Antibody Fv variants against a transcriptional activator

The target, a transcriptional activator: MKLSKKDYDLLDKELMQFKDIDKSIATRQMELMSKDGINFITYRTNGLLNHPDMIVEKWSDDLILRNMDIFKETVQKLIEEMDNEQKEIFSLHWLNHQYSWEEVMFYINCSKSSIYRKRKAILKIYAKLKGWH

The starting Fv: VH: DVQLQESGPSLVKPSQTLSLTCSVTGDSIARGFWSWIRKFPGNRLEYMGYVYTEETIYYNPSLKSRISITRDTSKNQYYLDLNSVTTEDTATYYCANFSGVYWGQGTLVTVSA VL: DIVLTQSPATLSVTPGNSVSLSCRASQSVEVLLHWYQQKSHESPRLLIKAGSTLLSGIPSRFSGSGSGTDFTLSINSVETEDFGMYFCQQTFELPLTFGGGTKLEIK

The predicted pose of the binder on its target:
Amino acid sequence: MKLSKKDYDLLDKELMQFKDIDKSIATRQMELMSKDGINFITYRTNGLLNHPDMIVEKWSDDLILRNMDIFKETVQKLIEEMDNEQKEIFSLHWLNHQYSWEEVMFYINCSKSSIYRKRKAILKIYAKLKGWH
Amino acid sequence: DVQLQESGPSLVKPSQTLSLTCSVTGDSIARGFWSWIRKFPGNRLEYMGYVYTEETIYYNPSLKSRISITRDTSKNQYYLDLNSVTTEDTATYYCANFSGVYWGQGTLVTVSA
Amino acid sequence: DIVLTQSPATLSVTPGNSVSLSCRASQSVEVLLHWYQQKSHESPRLLIKAGSTLLSGIPSRFSGSGSGTDFTLSINSVETEDFGMYFCQQTFELPLTFGGGTKLEIK
């Protein structure tokens, strides 16, 4: 697989969004409920008249939610394919605290060239899972 | 081979500043993140903070503004200053590298009147 | 702050038997959970990083497993030099925190 520096930077930037993906999905779901006039108070008051199937159908038809679900599933598959060192690096750099590459390099005790090779290896797996060639 | 060694006083009076030095051999401190950790009586460990550069320093919020971690790359040493100590700061103090692979032997500091 | 709860607090074992030590995190730390050994009058020694990666020079009778919130350190056929304190540490979120420790002692 031949990836440019710009390709790697794009994939890296996409993965930075994964830490907030559940929050982003919840925010979009709330937006869709507001557009339909459904809100927390109305939903509780009209519990017998509200149709959860209609809410779920709106969510399944939304392209933004579908793309977020695809992204989340793709990253979950990435995590399943990674070895333990790759999972360590992924958790350090792309999740919660998002340690810088310098911090990760010193944390796992490797050279600068080694950490960037390890970054590329992870991003190549992600590119493959996205369907890139 | 990387080696770390703590040095400083073993007894400090309450309200004074606790000051420790970590001397590093076998690697340059300019190329790493360097930590202070302490172990209280009763085996509780606390991560105090780390230094990379003068612009990149982390302090545990539990220590608030009492802690200062600095370095001197020309001496290959980094330092811990803990202000306004109380008897609750009695602990064994360790320097360590960021990964936790290399530790000093530790120095017991007792805070007592 | 992420709280790490280690159990049991003390574990008495006859050399030759196998043991398991538990560390439970108050929220997911993914694989960023590490195990240290500390014997009397020594500094902590990193045994296992990232849940399951055995450090160079650590005997193969030590192993680690788990991810997320539940982690286990296993010692197969405990030897007399293994007695001491064992601590877990998480590096997923600042402040970095340690567990309260498990004392492994001779039965």
């Amino acid at each position: 697989m031949k990836l440019s520096k710009k390709d790697y930077d794009l994939l890296d930037k996409e993965l930075m969004q994964f830490k907030d993906i559940d929050k982003s999905i919840a925010t979009r779901q709330m937006e869709l409920m507001s557009k339909d006039g459904i809100n927390f108070i109305t939903y509780r008051t009209n519990g017998l008249l509200n149709h959860p199937d209609m809410i779920v159908e709106k969510w399944s038809d939304d392209l933004i939610l579908r793309n977020m679900d695809i992204f989340k599933e793709t990253v979950q598959k990435l995590i399943e394919e990674m070895d333990n060192e790759q999972k360590e690096i992924f958790s350090l750099h792309w999740l919660n605290h998002q340690y810088s590459w310098e911090e990760v390099m010193f944390y796992i005790n490797c050279s600068k060239s080694s950490i960037y090779r390890k970054r590329k290896a992870i991003l190549k797996i992600y590119a493959k899972l996205k369907g890139w060639h | 081979d990387v080696q770390l060694q703590e040095s400083g006083p073993s007894l400090v009076k309450p309200s004074q500043t606790l000051s420790l030095t970590c001397s590093v051999t076998g690697d340059s401190i300019a190329r790493g993140f360097w930590s202070w950790i302490r172990k209280f009586p009763g085996n509780r460990l606390e991560y105090m903070g780390y230094v990379y550069t003068e612009e990149t320093i982390y302090y545990n919020p539990s220590l608030k503004s009492r802690i200062s971690i600095t370095r001197d790359t020309s001496k290959n040493q980094y330092y811990l200053d803990l202000n306004s100590v109380t008897t609750e700061d009695t602990a064994t103090y360790y320097c360590a590298n960021f990964s936790g692979v290399y530790w000093g032997q530790g120095t017991l500091v007792t805070v007592s009147a | 702050d992420i709280v790490l709860t280690q159990s049991p607090a003390t574990l008495s074992v006859t050399p030759g038997n196998s043991v398991s030590l538990s560390c439970r995190a108050s929220q997911s730390v993914e694989v960023l959970l590490h195990w240290y050994q500390q014997k009397s009058h020594e500094s902590p020694r990193l045994l296992i990083k990232a849940g399951s990666t055995l450090l160079s020079g650590i005997p193969s009778r030590f192993s680690g497993s788990g991810s997320g919130t539940d982690f286990t350190l296993s010692i197969n056929s405990v030897e007399t030099e293994d007695f001491g304190m064992y601590f877990c540490q998480q590096t997923f979120e600042l402040p970095l925190t340690f567990g309260g420790g498990t004392k492994l002692e001779i039965k």

The site is mostly helical. The heavy chain (HC) covers target E102, E103 and F106, the light chain (LC) runs along the stretch from N84 to H97, and both meet Y99 and Y107. Antibody residues carry HC or LC and are numbered sequentially along each chain; unprefixed residues are the target's. All structures and binding outcomes here are predictions, untested by experiment.

Round 1 tries HC F33->Y/HC Y50->L. HC F33 rests against E103 and F106, and HC Y50 hydrogen-bonds to E103. The modelled interface deteriorates sharply. No reliable pose emerges, so we can only suspect the missing HC Y50 hydroxyl, crowding at HC 33, or both.

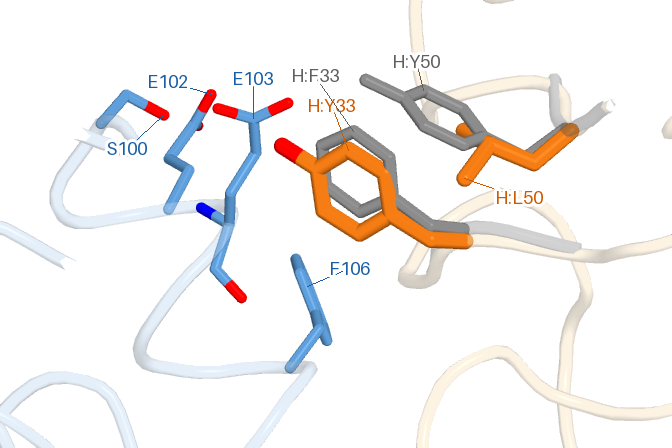
HC F33->Y/HC Y50->L overlaid on the baseline pose near S100, E102, E103 and F106, with old side chains gray, new ones orange and target residues blue. These views use one predicted model apiece and draw its polar contacts as dashes; the description keeps to bonds found in a majority of the models.

Round 2 tries HC F33->I/LC V31->I, replacing the ring against E103 and F106 and a valine against K87 and E88. Computed binding goes up, and this becomes the baseline. Both isoleucines keep their predecessors' partners. They may fit more snugly, but the contacts do not reveal which change helps.

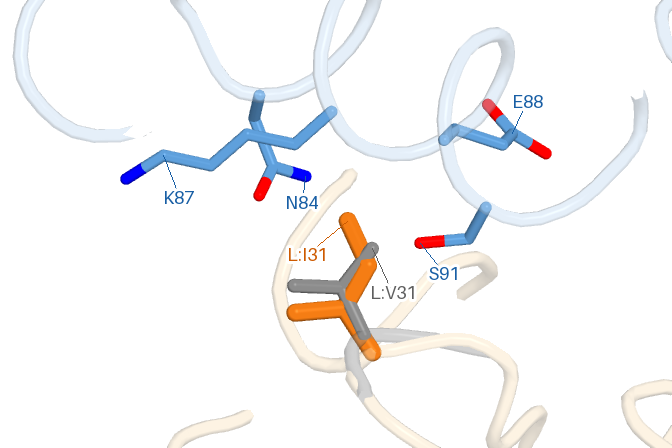
LC V31->I beside N84, K87, E88 and S91.

In round 3, HC Y50->L/HC Y52->S replaces tyrosines that hydrogen-bond to E103 and E102 respectively, with HC Y52 also lying against E102 and F106. The pair is predicted to impair binding. Neither replacement holds a lasting contact, presumably because leucine has no hydroxyl and serine is too short.

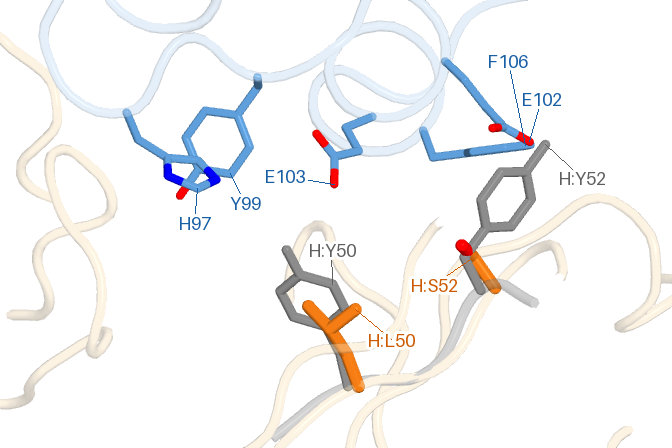
HC Y50->L/HC Y52->S with Y99, E102, E103 and F106.

Round 4 is HC Y52->H/LC K49->E. The tyrosine touches E102 and F106, while the lysine, a framework residue, forms a salt bridge with E88. This variant ranks far lower. Its pose is too uncertain to read, but putting a carboxylate opposite E88 plausibly turns attraction into repulsion.

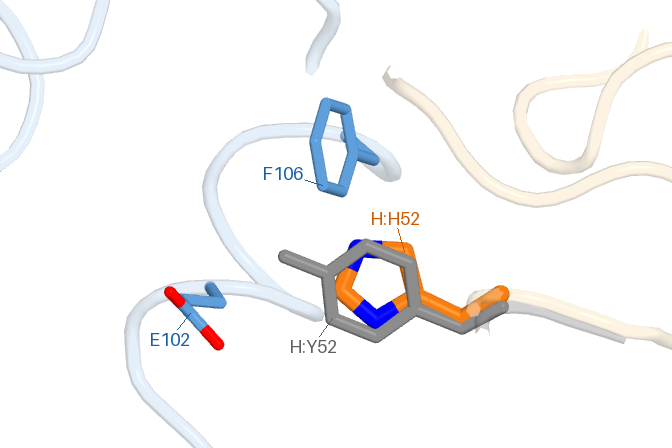
HC Y52->H overlaid on the baseline pose near E102 and F106.

Round 5 introduces two lysines, HC E54->K/LC L94->K. HC E54 has no stable partner on the target, and LC L94 leans on H97. The modelled interface improves, and both changes are kept. LC K94 lies along Q98 and Y99, hydrogen-bonding to Q98 through both backbone and side chain, although the bonds from HC Y52 to E102 and LC E93 to N96 disappear. HC K54 stays out of contact, but extra positive charge may suit this acidic surface.

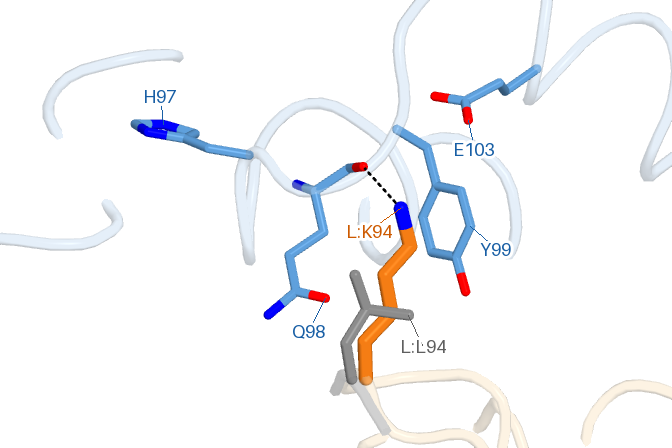
LC L94->K among H97, Q98, Y99 and E103.

Round 6 combines HC G32->S/LC T91->I/LC K94->Y. The glycine grazes F106, the threonine hydrogen-bonds to Y107 and through its backbone to Y99, and the lysine holds Q98. Computed binding drops steeply. HC S32 now meets F106 and LC Y94 bonds to E103, but the bonds to Q98 and Y107 are gone, as is the one from LC A50 to N84. Those polar losses probably outweigh the gains.

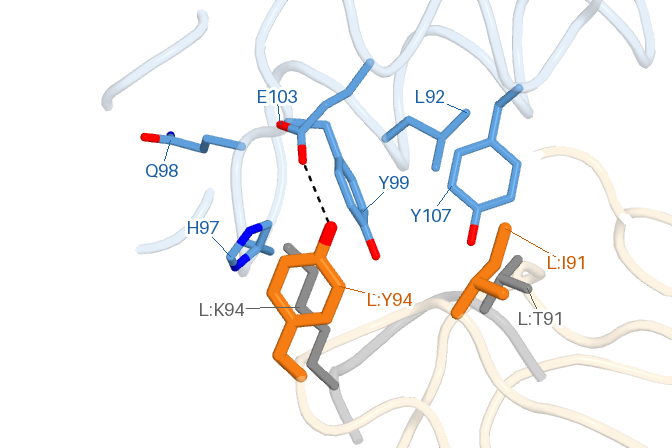
LC T91->I/LC K94->Y with Q98, Y99, E103 and Y107.

Round 7 tests HC G32->V/LC I31->L/LC T53->S. HC G32 skims F106, LC I31 sits against K87 and E88, and LC T53 hydrogen-bonds to N84. The design ranks below the baseline. HC V32 adds little contact, LC L31 loses E88, and neither LC S53 nor the LC A50 backbone bonds to N84. Beta-branched side chains may help seat this part of the light chain.

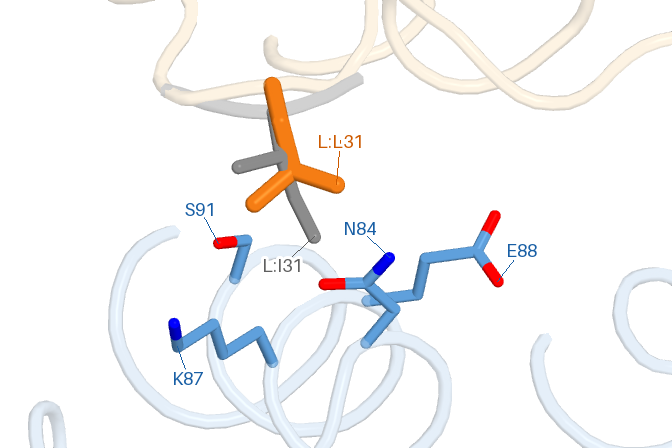
LC I31->L beside N84, K87, E88 and S91.

In round 8, HC Y50->A/LC L96->F trims the tyrosine bonded to E103 and enlarges a leucine that only brushes Y99. This is predicted to be severely damaging. LC F96 does pack against Y99, but HC A50 reaches nothing. HC Y52 shifts to E103, and both it and HC F98 leave F106, suggesting a costly rearrangement.

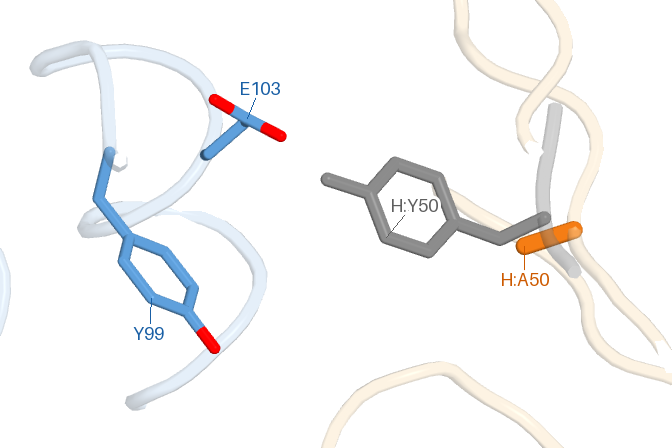
HC Y50->A near Y99 and E103.

Round 9, HC Y50->V/LC L96->F, replaces the same partners of E103 and Y99, now with valine in the heavy chain. Computed binding again falls far below the baseline. HC V50 cannot bond to E103, the same F106 contacts vanish, and in both rounds LC F92 leaves L95. Since both include LC F96, the added ring could be as responsible as the missing tyrosine.

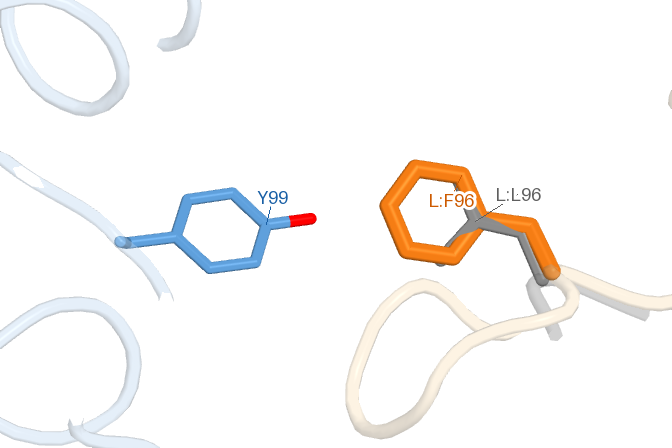
LC L96->F next to Y99.

Round 10 makes HC I29->V/HC R31->N/LC E30->W. HC I29 has no regular target contact, HC R31 by now only skims F106, and LC E30 lies against L95. The combination is predicted to be advantageous and becomes the baseline. LC W30 spans I79 and L95, while the heavy-chain changes add no contacts. An indole should suit that hydrophobic patch better than a carboxylate, though it is not tested alone.

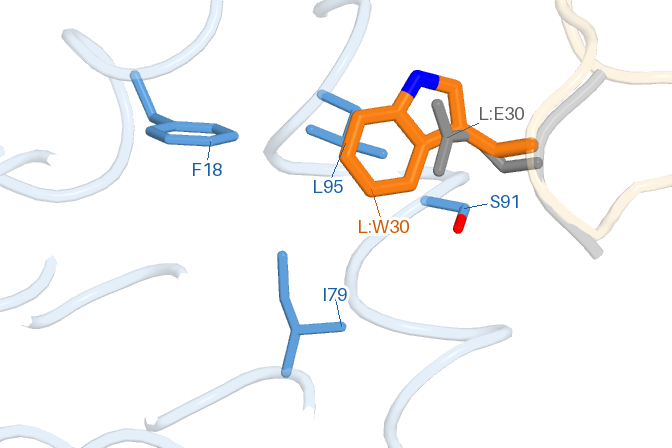
LC E30->W with F18, I79, S91 and L95.

Round 11 tries HC Y50->W/LC F92->H/LC E93->Y. HC Y50 bonds to and packs against E103, LC F92 covers L95 and N96, and LC E93 lightly touches N96 and Q98. The modelled interface deteriorates. LC Y93 gains packing against N96, but LC 92 loses its backbone bond to that residue, and HC W50 hardly meets E103. An aromatic ring apparently cannot stand in for a well-placed hydroxyl.

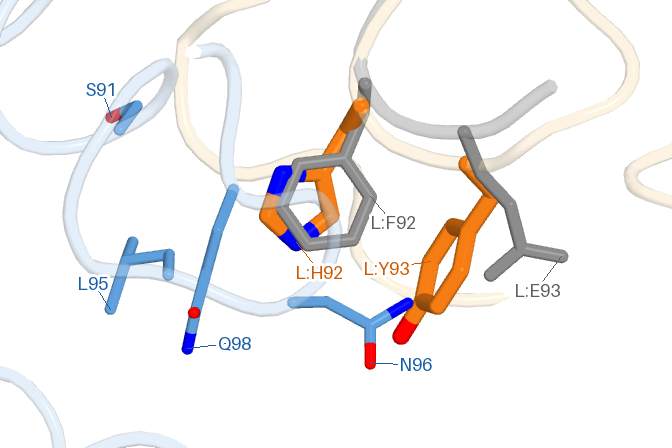
LC F92->H/LC E93->Y near S91, L95, N96 and Q98.

Round 12 is HC F98->K/LC T91->R. HC F98 nestles among Y99, E103, F106 and Y107, and LC T91 bonds to both of those tyrosines. The changes are predicted to impair binding greatly. HC K98 merely brushes the tyrosines, and Y107 loses its hydrogen bonds to both LC 91 and LC H34. Long, charged side chains seem ill suited to this aromatic center, despite the acids nearby.

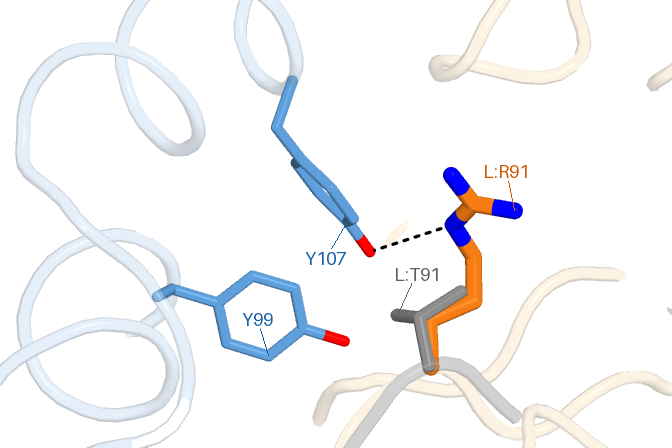
LC T91->R with Y99 and Y107.

In round 13, HC G32->V/LC L32->F alters the glycine at the edge of F106 and a leucine seated against E88, S91 and L92. The variant ranks much lower. LC F32 keeps those partners and adds Y107, but HC F98 loses Y99 and E103, and LC K49 no longer packs against E88. The larger ring may wedge the surfaces apart, though HC V32 could also contribute.

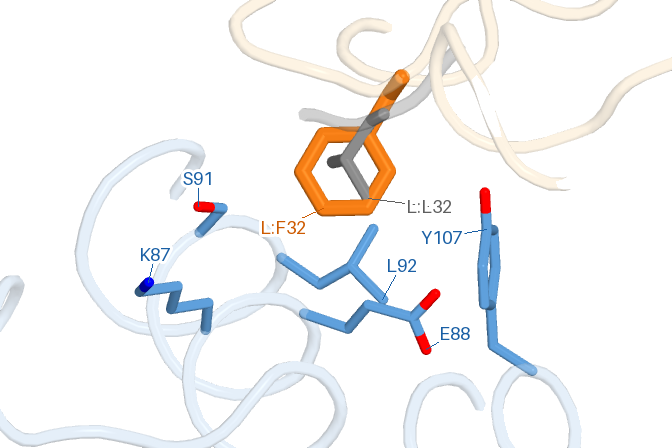
LC L32->F among K87, E88, S91, L92 and Y107.

Round 14 combines HC G32->S/HC Y50->E/LC K94->H. The glycine grazes F106, the tyrosine bonds to E103, and in this baseline the lysine forms a salt bridge with E103 besides holding Q98 and Y99. Computed binding goes down. LC H94 turns to H97, HC E50 only brushes Y99, and HC F98 slips off E103 and F106. The likely cost is that E103 loses its polar partners and gains an acidic neighbor.

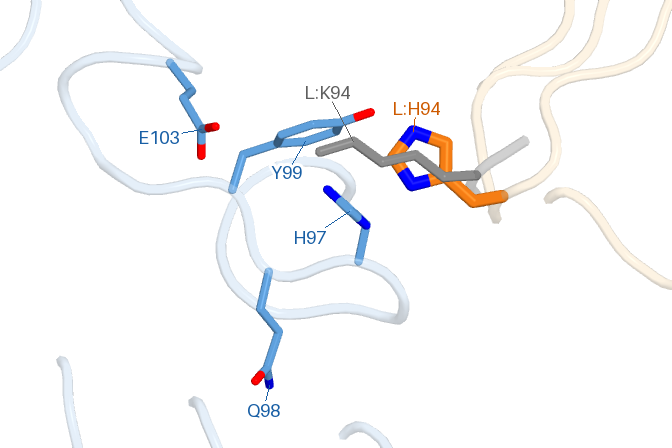
LC K94->H among H97, Q98, Y99 and E103.

The best design is the one from round 10, carrying HC I29->V/HC R31->N/HC F33->I/HC E54->K and LC E30->W/LC V31->I/LC L94->K. It ranks far above the start, with moderate confidence in its predicted interface.

Its sequence: VH: DVQLQESGPSLVKPSQTLSLTCSVTGDSVANGIWSWIRKFPGNRLEYMGYVYTKETIYYNPSLKSRISITRDTSKNQYYLDLNSVTTEDTATYYCANFSGVYWGQGTLVTVSA VL: DIVLTQSPATLSVTPGNSVSLSCRASQSVWILLHWYQQKSHESPRLLIKAGSTLLSGIPSRFSGSGSGTDFTLSINSVETEDFGMYFCQQTFEKPLTFGGGTKLEIK

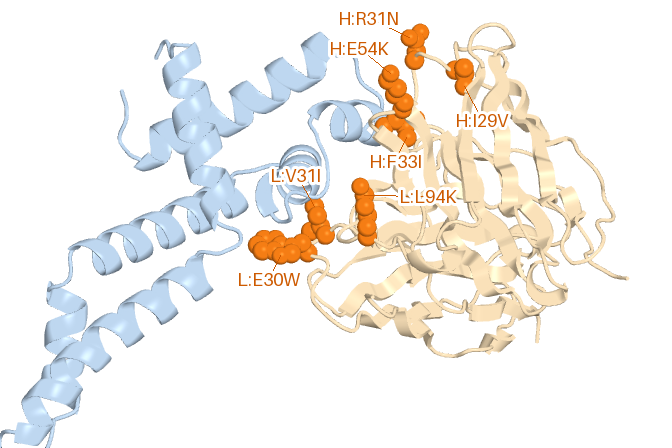
The final complex, with the target pale blue, the Fv pale orange and side chains that differ from the start as orange spheres.

The predictions favor a binder that packs the target's aromatic center and supplies polar partners around it. That means phenylalanine at HC 98 among Y99, F106 and Y107, with LC T91 and LC H34 hydrogen-bonding to Y107 and HC I33 and HC Y52 against F106. The acids are best met by a tyrosine hydroxyl at HC 50 for E103, lysine at LC 49 for E88, and lysine at LC 94 reaching both E103 and Q98. Elsewhere on the light chain, the models favor tryptophan at LC 30 over I79 and L95, isoleucine at LC 31, leucine at LC 32 and threonine at LC 53 for N84.

They disfavor acids facing E88 or E103, long charged residues at HC 98 and LC 91, extra bulk at LC 32 or LC 96, and giving up the HC Y50 hydroxyl. Because every round makes several changes together, each preference for a single position remains an inference.